# Nanobody variants against a Rieske domain-containing protein

Target, a Rieske domain-containing protein from Actinomycetes: MLVLSFAVSGAGNCVTVEDMPYVYARSRLGSFVLPARCPHRGGPLHLATVEPDRARLVCPWHERASSVRRALSSGVPVVRNGNRATAVFPHEAGTPHHLTHRPLSADLAGKTLEDRS

Starting nanobody, numbered sequentially rather than by an antibody scheme: QLQLVESGGGLVQAGGSMRLSCAASGTLSILGMGWHRQAPGKQRELVARIEGTFTDYDDSVKGRFTISRDNTKNTVYLQMNSLKVEDTAVYYCAALVTRSDGTYVTLRLYWGQGTQVTVSS

Predicted starting complex, target first:
Amino acid sequence: MLVLSFAVSGAGNCVTVEDMPYVYARSRLGSFVLPARCPHRGGPLHLATVEPDRARLVCPWHERASSVRRALSSGVPVVRNGNRATAVFPHEAGTPHHLTHRPLSADLAGKTLEDRS
Amino acid sequence: QLQLVESGGGLVQAGGSMRLSCAASGTLSILGMGWHRQAPGKQRELVARIEGTFTDYDDSVKGRFTISRDNTKNTVYLQMNSLKVEDTAVYYCAALVTRSDGTYVTLRLYWGQGTQVTVSS
């Protein structure tokens, strides 16, 4: 198991593990580790809008909607403490990873959850 | 605001080539640009997009169409080779624009007016 700590927002909020970027999303559908690449055509899923009535993420290119259940089925356990997230990835310890910055859409950055979430 | 101006459409024979251009003016915060098309009776579909160095194509155009961008001119191009009658559509330039509100990024997809591409058999 690969245990990584990274920022919820700002610099260092995107952890890439073996070429898959991940972010911590805070949405009306819950908070979770989200792959930042749409499964259909690799679009920027971290910029998706949320359709809460259908539990779906909609890619910014208006191409396809992705099910939150399918996105969450990767099963990355995560806890948040302040601006830090600690997640458990299904990779061997020592798996290559690096941190970058990926700004999130309002729907995934907690903006639609009222003042404090 | 952002304005997108397409050019280069028209009539071409099957097997021929055509190059579409789209010039963006106004905003500086373009995350990516691309081309959609809408054939008669069909929904608008994404044909190709470019974000930084990343490109993506619909399966129906892979190997025939090439998207490129000139960042110094804020212009995107779609080179369309080996054209088929099925490629007949109105082609729309699209730009994905980001704006920061201090805490979050907001997004808007801007559209050009469209240019007709007609492939005759």

All structures and effects on binding described here were computed, and none was tested by experiment.

## Mutant 1: p.Leu96Met

Leu96 in the binder's CDR3 was swapped for the more flexible methionine. Its contacts were unknown, since the starting design, the first parent, could not be placed reliably on the target. In the prediction, the change seemed to hurt. The mutant's placement was also uncertain, so no contact explained the loss.

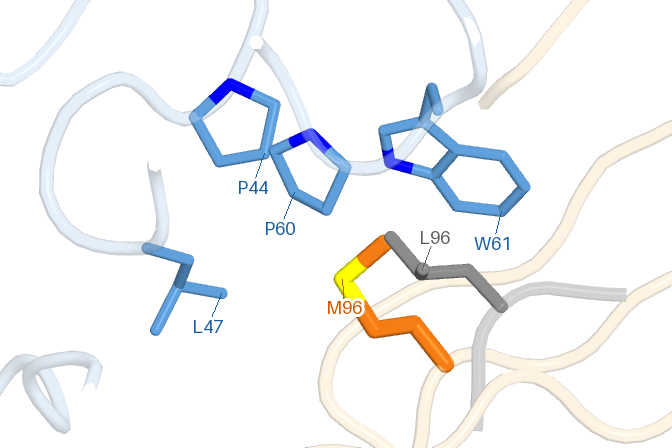
The p.Leu96Met swap, with the old side chain in gray, the new one in orange, and target Pro44, Leu47, Pro60 and Trp61 in blue. These views use one predicted model apiece and draw its polar contacts as dashes; the text follows the consensus of the predictions, so the two can differ.

## Mutant 2: p.Glu51Phe + p.Asp58Gln

Two acidic CDR2 residues, neither with known partners, became an aromatic and an amide. The model suggested that the pair might render the binder less potent than the parent at binding the target. No dependable binding mode emerged, and neither swap could be blamed alone.

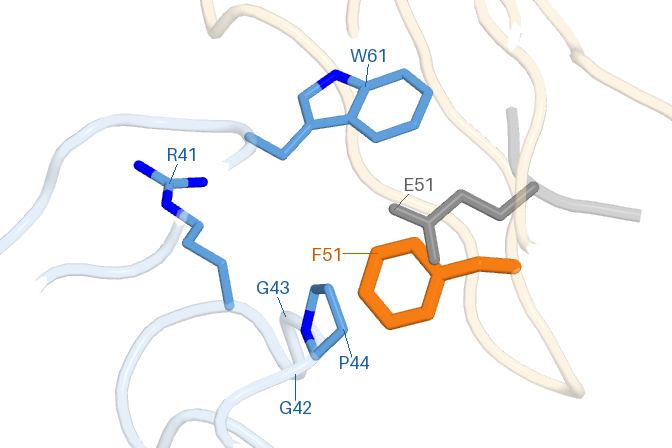
The p.Glu51Phe swap, with target Arg41, Gly42, Gly43, Pro44 and Trp61.

## Mutant 3: p.Gly34Met

Gly34 in CDR1, whose contacts were unresolved, received a long hydrophobic side chain. Modelled with the target, the variant was seemingly a weaker binder. Methionine may have been too large for the space around a glycine, but the complex was too uncertain to show this.

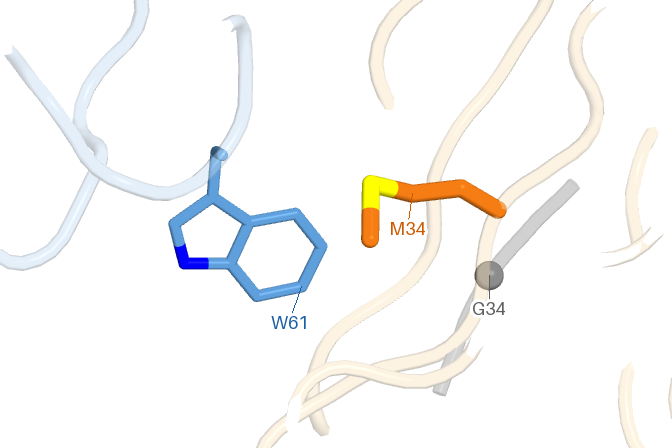
The p.Gly34Met swap, with target Trp61.

## Mutant 4: p.Tyr57Gln

Tyr57 in CDR2, also without assignable contacts, traded its ring for an amide. Applied to this binder, the swap was predicted to be roughly neutral for binding. The nanobody still had no settled orientation, and the starting design remained the parent.

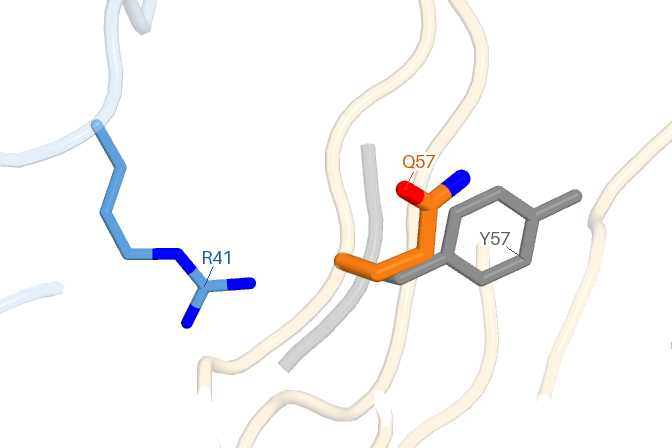
The p.Tyr57Gln swap, with target Arg41.

## Mutant 5: p.Leu31Tyr

Leu31 in CDR1, with no defined partner in the parent, became tyrosine. When assessed computationally, the mutant far outperformed the parent and replaced it. The complex now had a credible arrangement, with Tyr31 lying against target Pro44 and Leu47. A broad ring probably covered these nonpolar loop residues better than leucine could, helping to anchor the nanobody.

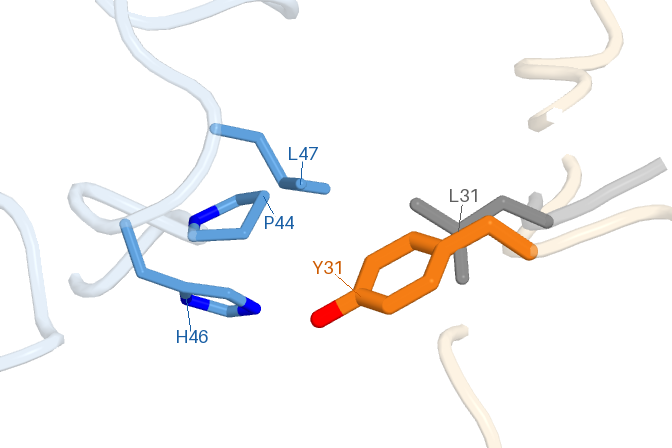
The p.Leu31Tyr swap, with target Pro44, His46 and Leu47.

## Mutant 6: p.Arg49Leu

Arg49 in CDR2 became leucine. The arginine had rested on target Trp61 and hydrogen-bonded to the backbone of target Arg41, close to that residue's positive charge. The change seemed to hurt predicted binding. Leu49 kept the Trp61 contact but could not supply the hydrogen bond, which apparently mattered more than any relief from charge repulsion.

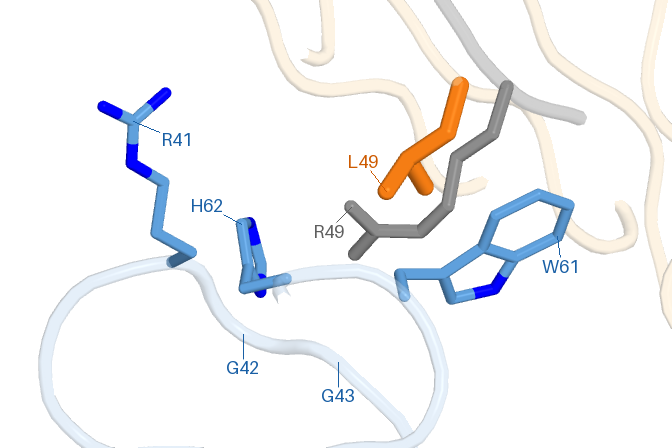
The p.Arg49Leu swap, with target Arg41, Gly42, Gly43, Trp61 and His62.

## Mutant 7: p.Tyr57Glu + p.Leu96Ile

Tyr57 in CDR2, which grazed target Arg41, became glutamate, while Leu96 in CDR3, seated against target Pro60 and Trp61, became isoleucine. By prediction, these swaps might leave the binder about as potent as the parent, and they were not kept. Glu57 still only skimmed Arg41, forming no salt bridge, and Ile96 retained leucine's partners. The largely unchanged contacts plausibly explained the result.

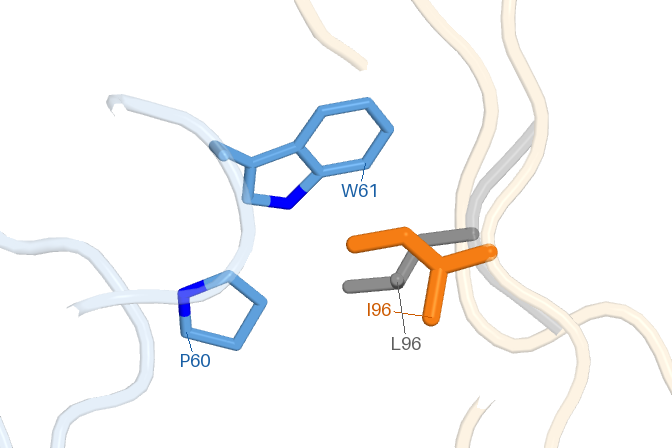
The p.Leu96Ile swap, with target Pro60 and Trp61.

## Mutant 8: p.Phe54Tyr + p.Asp58Leu

In CDR2, Phe54 gained a hydroxyl and Asp58 became leucine. Phe54 had brushed target Gly42, and Asp58 had formed a salt bridge with target Arg41. Modelled in the complex, the variant was seemingly a stronger binder, and it became the parent.

Tyr54 made light contact with target Arg41 and Gly42, while Leu58 only grazed Arg41. These contacts did not explain the gain, and neither swap could take the credit alone. The salt bridge from position 58 was evidently dispensable in this combination.

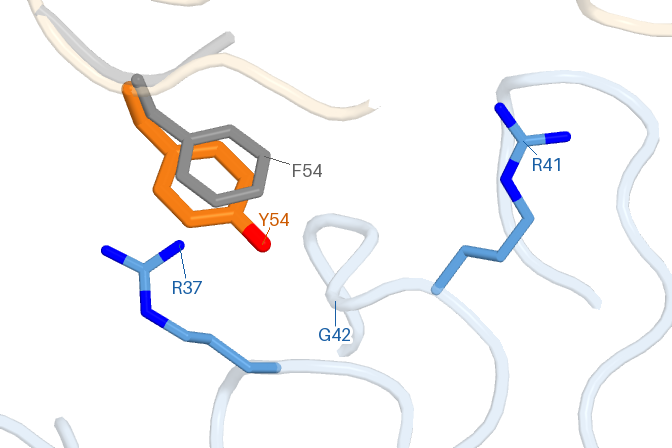
The p.Phe54Tyr swap, with target Arg37, Arg41 and Gly42.

## Mutant 9: p.Arg49Ile

Isoleucine replaced CDR2 Arg49, which in this parent hydrogen-bonded to the backbones of target Arg41 and Gly42 and leaned on Trp61. The swap was predicted to be highly detrimental to binding. Ile49 held only the Trp61 contact, and a new hydrogen bond from binder Tyr31 to target His46 did not compensate. As with leucine, the likely cost was losing arginine's grip on the loop backbone.

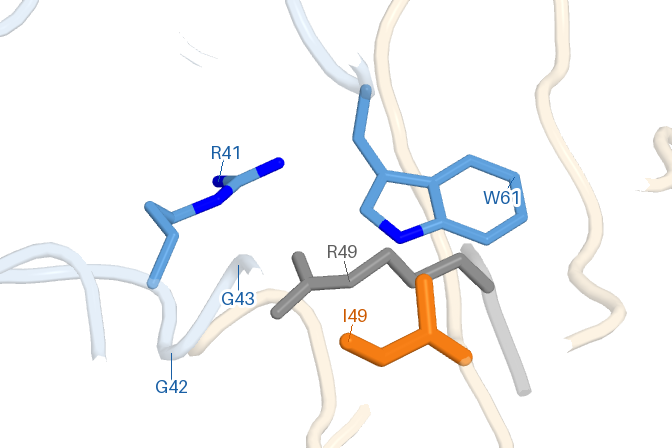
The p.Arg49Ile swap, with target Arg41, Gly42, Gly43 and Trp61.

## Mutant 10: p.Tyr31Trp + p.Arg49Leu

Tyr31 in CDR1, lying on target Pro44 and Leu47, was enlarged to tryptophan. Arg49 in CDR2, engaged with target Arg41, Gly42 and Trp61, became leucine. On computed assessment, the mutant fell far short of the parent.

Trp31 left Pro44 and lay against target His46, Leu47 and Pro103. Leu49 kept Trp61 but lost the backbone hydrogen bonds, while binder Tyr54 settled onto target Gly42. Because p.Arg49Leu had hurt by itself in an earlier parent, it probably contributed, but the effect of tryptophan was not isolated.

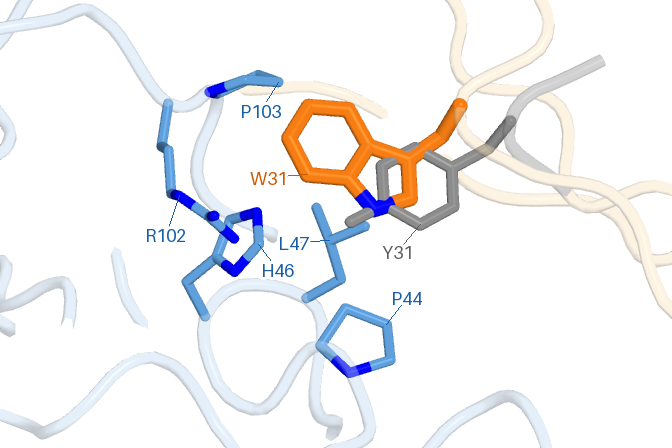
The p.Tyr31Trp swap, with target Pro44, His46, Leu47, Arg102 and Pro103.

## Mutant 11: p.Tyr31Leu

CDR1 Tyr31, the partner of target Pro44 and Leu47, was returned to the starting leucine. In the model, the reversal seemed to hurt. Leu31 lost Pro44 and scarcely reached Leu47, supporting the idea that this patch needed the reach and flat face of a ring.

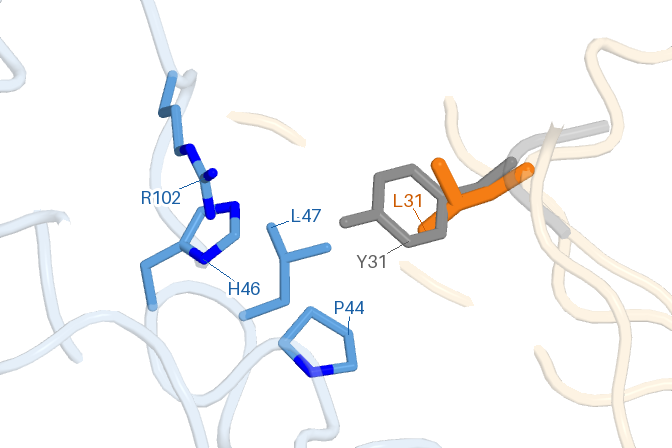
The p.Tyr31Leu swap, with target Pro44, His46, Leu47 and Arg102.

## Mutant 12: p.Gly32Met

Gly32 in CDR1, in faint contact with target Trp61, became methionine. The prediction indicated that this might render the binder far less potent than the parent. The nanobody could no longer be positioned with confidence. Glycine may have left room for the target's tryptophan that a long side chain took away.

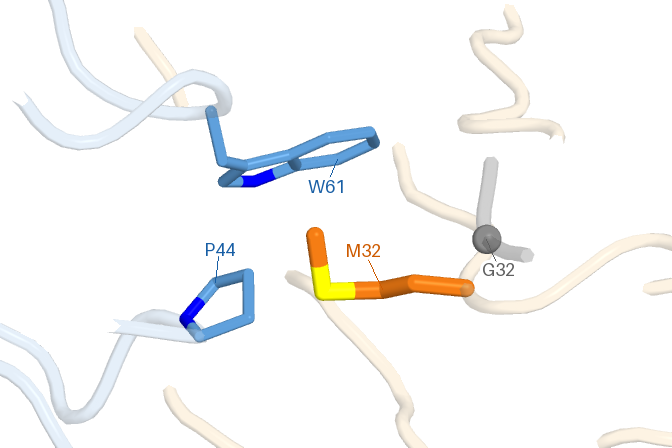
The p.Gly32Met swap, with target Pro44 and Trp61.

## Mutant 13: p.Tyr31Asp

A short, charged aspartate replaced the CDR1 tyrosine that covered target Pro44 and Leu47. The modelled variant was seemingly a much weaker binder. Asp31 found no consistent partner, and contacts also disappeared between binder Leu96 and target Pro60 and between binder Leu109 and target His62. A carboxylate probably suited the nonpolar patch so poorly that the disturbance spread to CDR3.

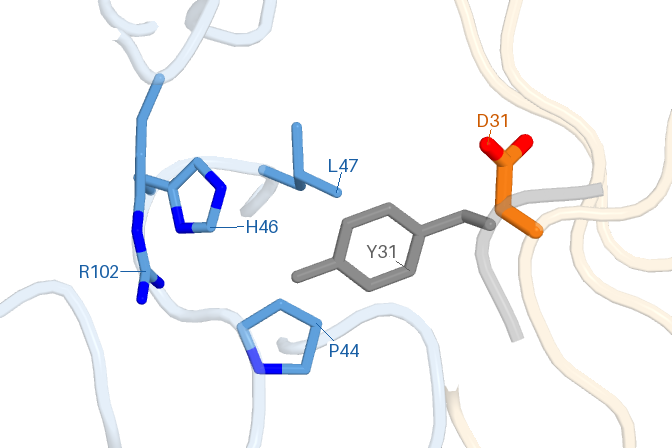
The p.Tyr31Asp swap, with target Pro44, His46, Leu47 and Arg102.

## Mutant 14: p.Gly32Leu

Gly32 in CDR1, just within reach of target Trp61, was swapped for leucine. Applied to this binder, the swap was predicted to be severely detrimental to binding. No reliable binding mode remained. Branched leucine and flexible methionine had fared alike, suggesting that bulk itself was the problem, although no specific clash could be identified.

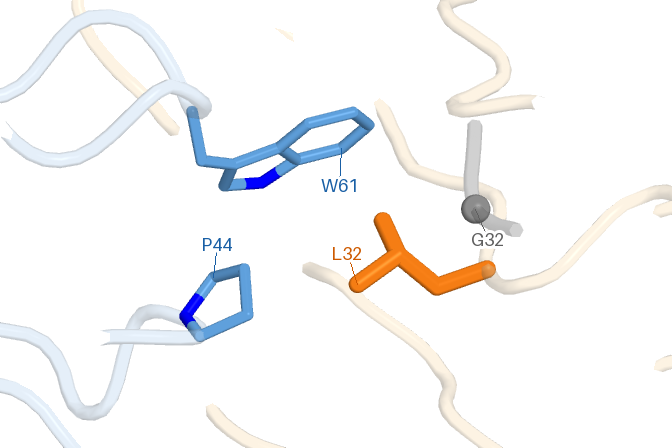
The p.Gly32Leu swap, with target Pro44 and Trp61.

## Mutant 15: p.Tyr31Asn + p.Tyr54Phe

Tyr31 in CDR1, resting on target Pro44 and Leu47, became asparagine. Tyr54 in CDR2, lightly touching target Arg41 and Gly42, reverted to phenylalanine. Assessed in the model, the mutant underperformed the parent. Asn31 merely brushed Leu47, while Phe54 sat more closely against Gly42. Lost packing at position 31 was a likely cause, given the single swaps there, but a contribution from position 54 remained possible.

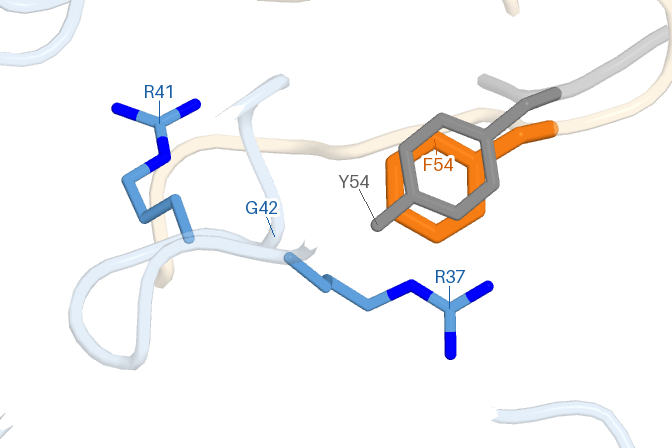
The p.Tyr54Phe swap, with target Arg37, Arg41 and Gly42.

## Mutant 16: p.Leu107Ala

Leu107 in CDR3, pressed against target Leu47 and Pro60, was trimmed to alanine. The change seemed to help predicted binding, and the mutant became the parent. Ala107 kept only a glancing contact with Pro60, so its own contacts did not account for the gain. The smaller side chain may have eased crowding and let the rest of the loop fit better.

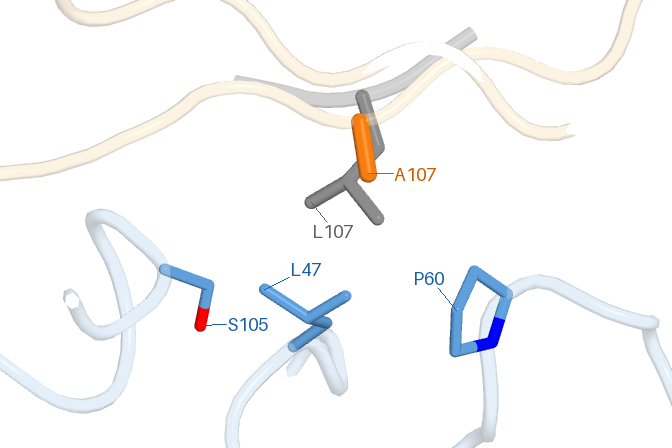
The p.Leu107Ala swap, with target Leu47, Pro60 and Ser105.

## Mutant 17: p.Asp56Gln

Asp56 in CDR2, which lay against target Arg41 and formed a salt bridge with it, became glutamine. The calculation suggested that this might make the binder less potent than the parent. Gln56 stayed against Arg41, but its neutral amide could not preserve the salt bridge. The negative charge therefore appeared useful at this position.

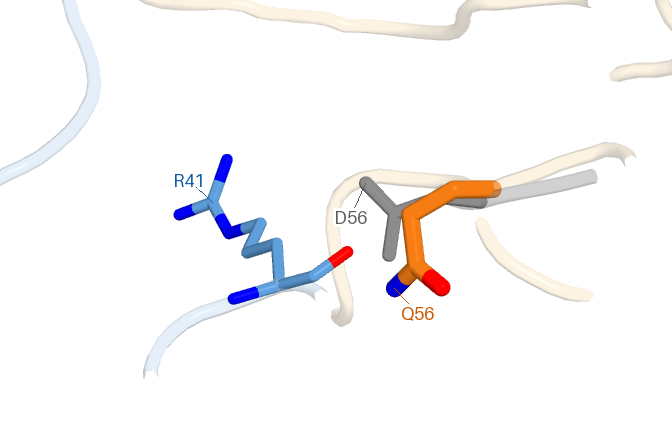
The p.Asp56Gln swap, with target Arg41.

## The highest-ranked design

Mutant 16 ranked best, carrying p.Leu31Tyr + p.Phe54Tyr + p.Asp58Leu + p.Leu107Ala. It was predicted to bind far better than the start, with moderate confidence in the modelled interface.

Final sequence: QLQLVESGGGLVQAGGSMRLSCAASGTLSIYGMGWHRQAPGKQRELVARIEGTYTDYLDSVKGRFTISRDNTKNTVYLQMNSLKVEDTAVYYCAALVTRSDGTYVTARLYWGQGTQVTVSS

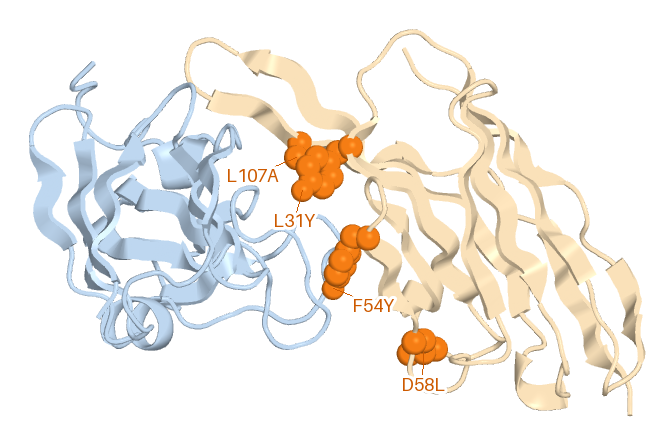
The whole final complex, with the target in pale blue, the binder in pale orange and the side chains that differ from the start as orange spheres.

## What the predictions favored for this target

The predictions favored a binder that covered a site made mostly of target loops, around Arg41 to Leu47 and Pro60 to Glu63. In CDR1, they preferred tyrosine at position 31, spanning target Pro44 and Leu47, and glycine at position 32, beside target Trp61. In CDR2, they favored Arg49, hydrogen-bonded to the backbone of target Arg41 and Gly42, and Asp56, paired with the charge of Arg41. Binder Tyr54, which finally rested on target Arg37, and Leu58 were supported only as a pair.

Target Trp61 was central in the final model. Binder His36, Leu46, Arg49, Leu96 and Leu109 surrounded it, and Glu51 hydrogen-bonded to it. In CDR3, alanine was preferred to leucine at position 107, and isoleucine at 96 was tolerated alongside p.Tyr57Glu. Binder Thr103, Tyr104 and Val105 engaged a further stretch of the target, from Pro103 to Lys111, although no swap tested their importance.

The predictions argued against bulk at binder position 32, a shorter or acidic side chain at 31, an aliphatic one at 49, and a neutral amide at 56. They also cautioned against judging a residue by its contacts alone, since Arg49 was favored despite a nearby like charge, and Ala107 despite touching less of the target than leucine had.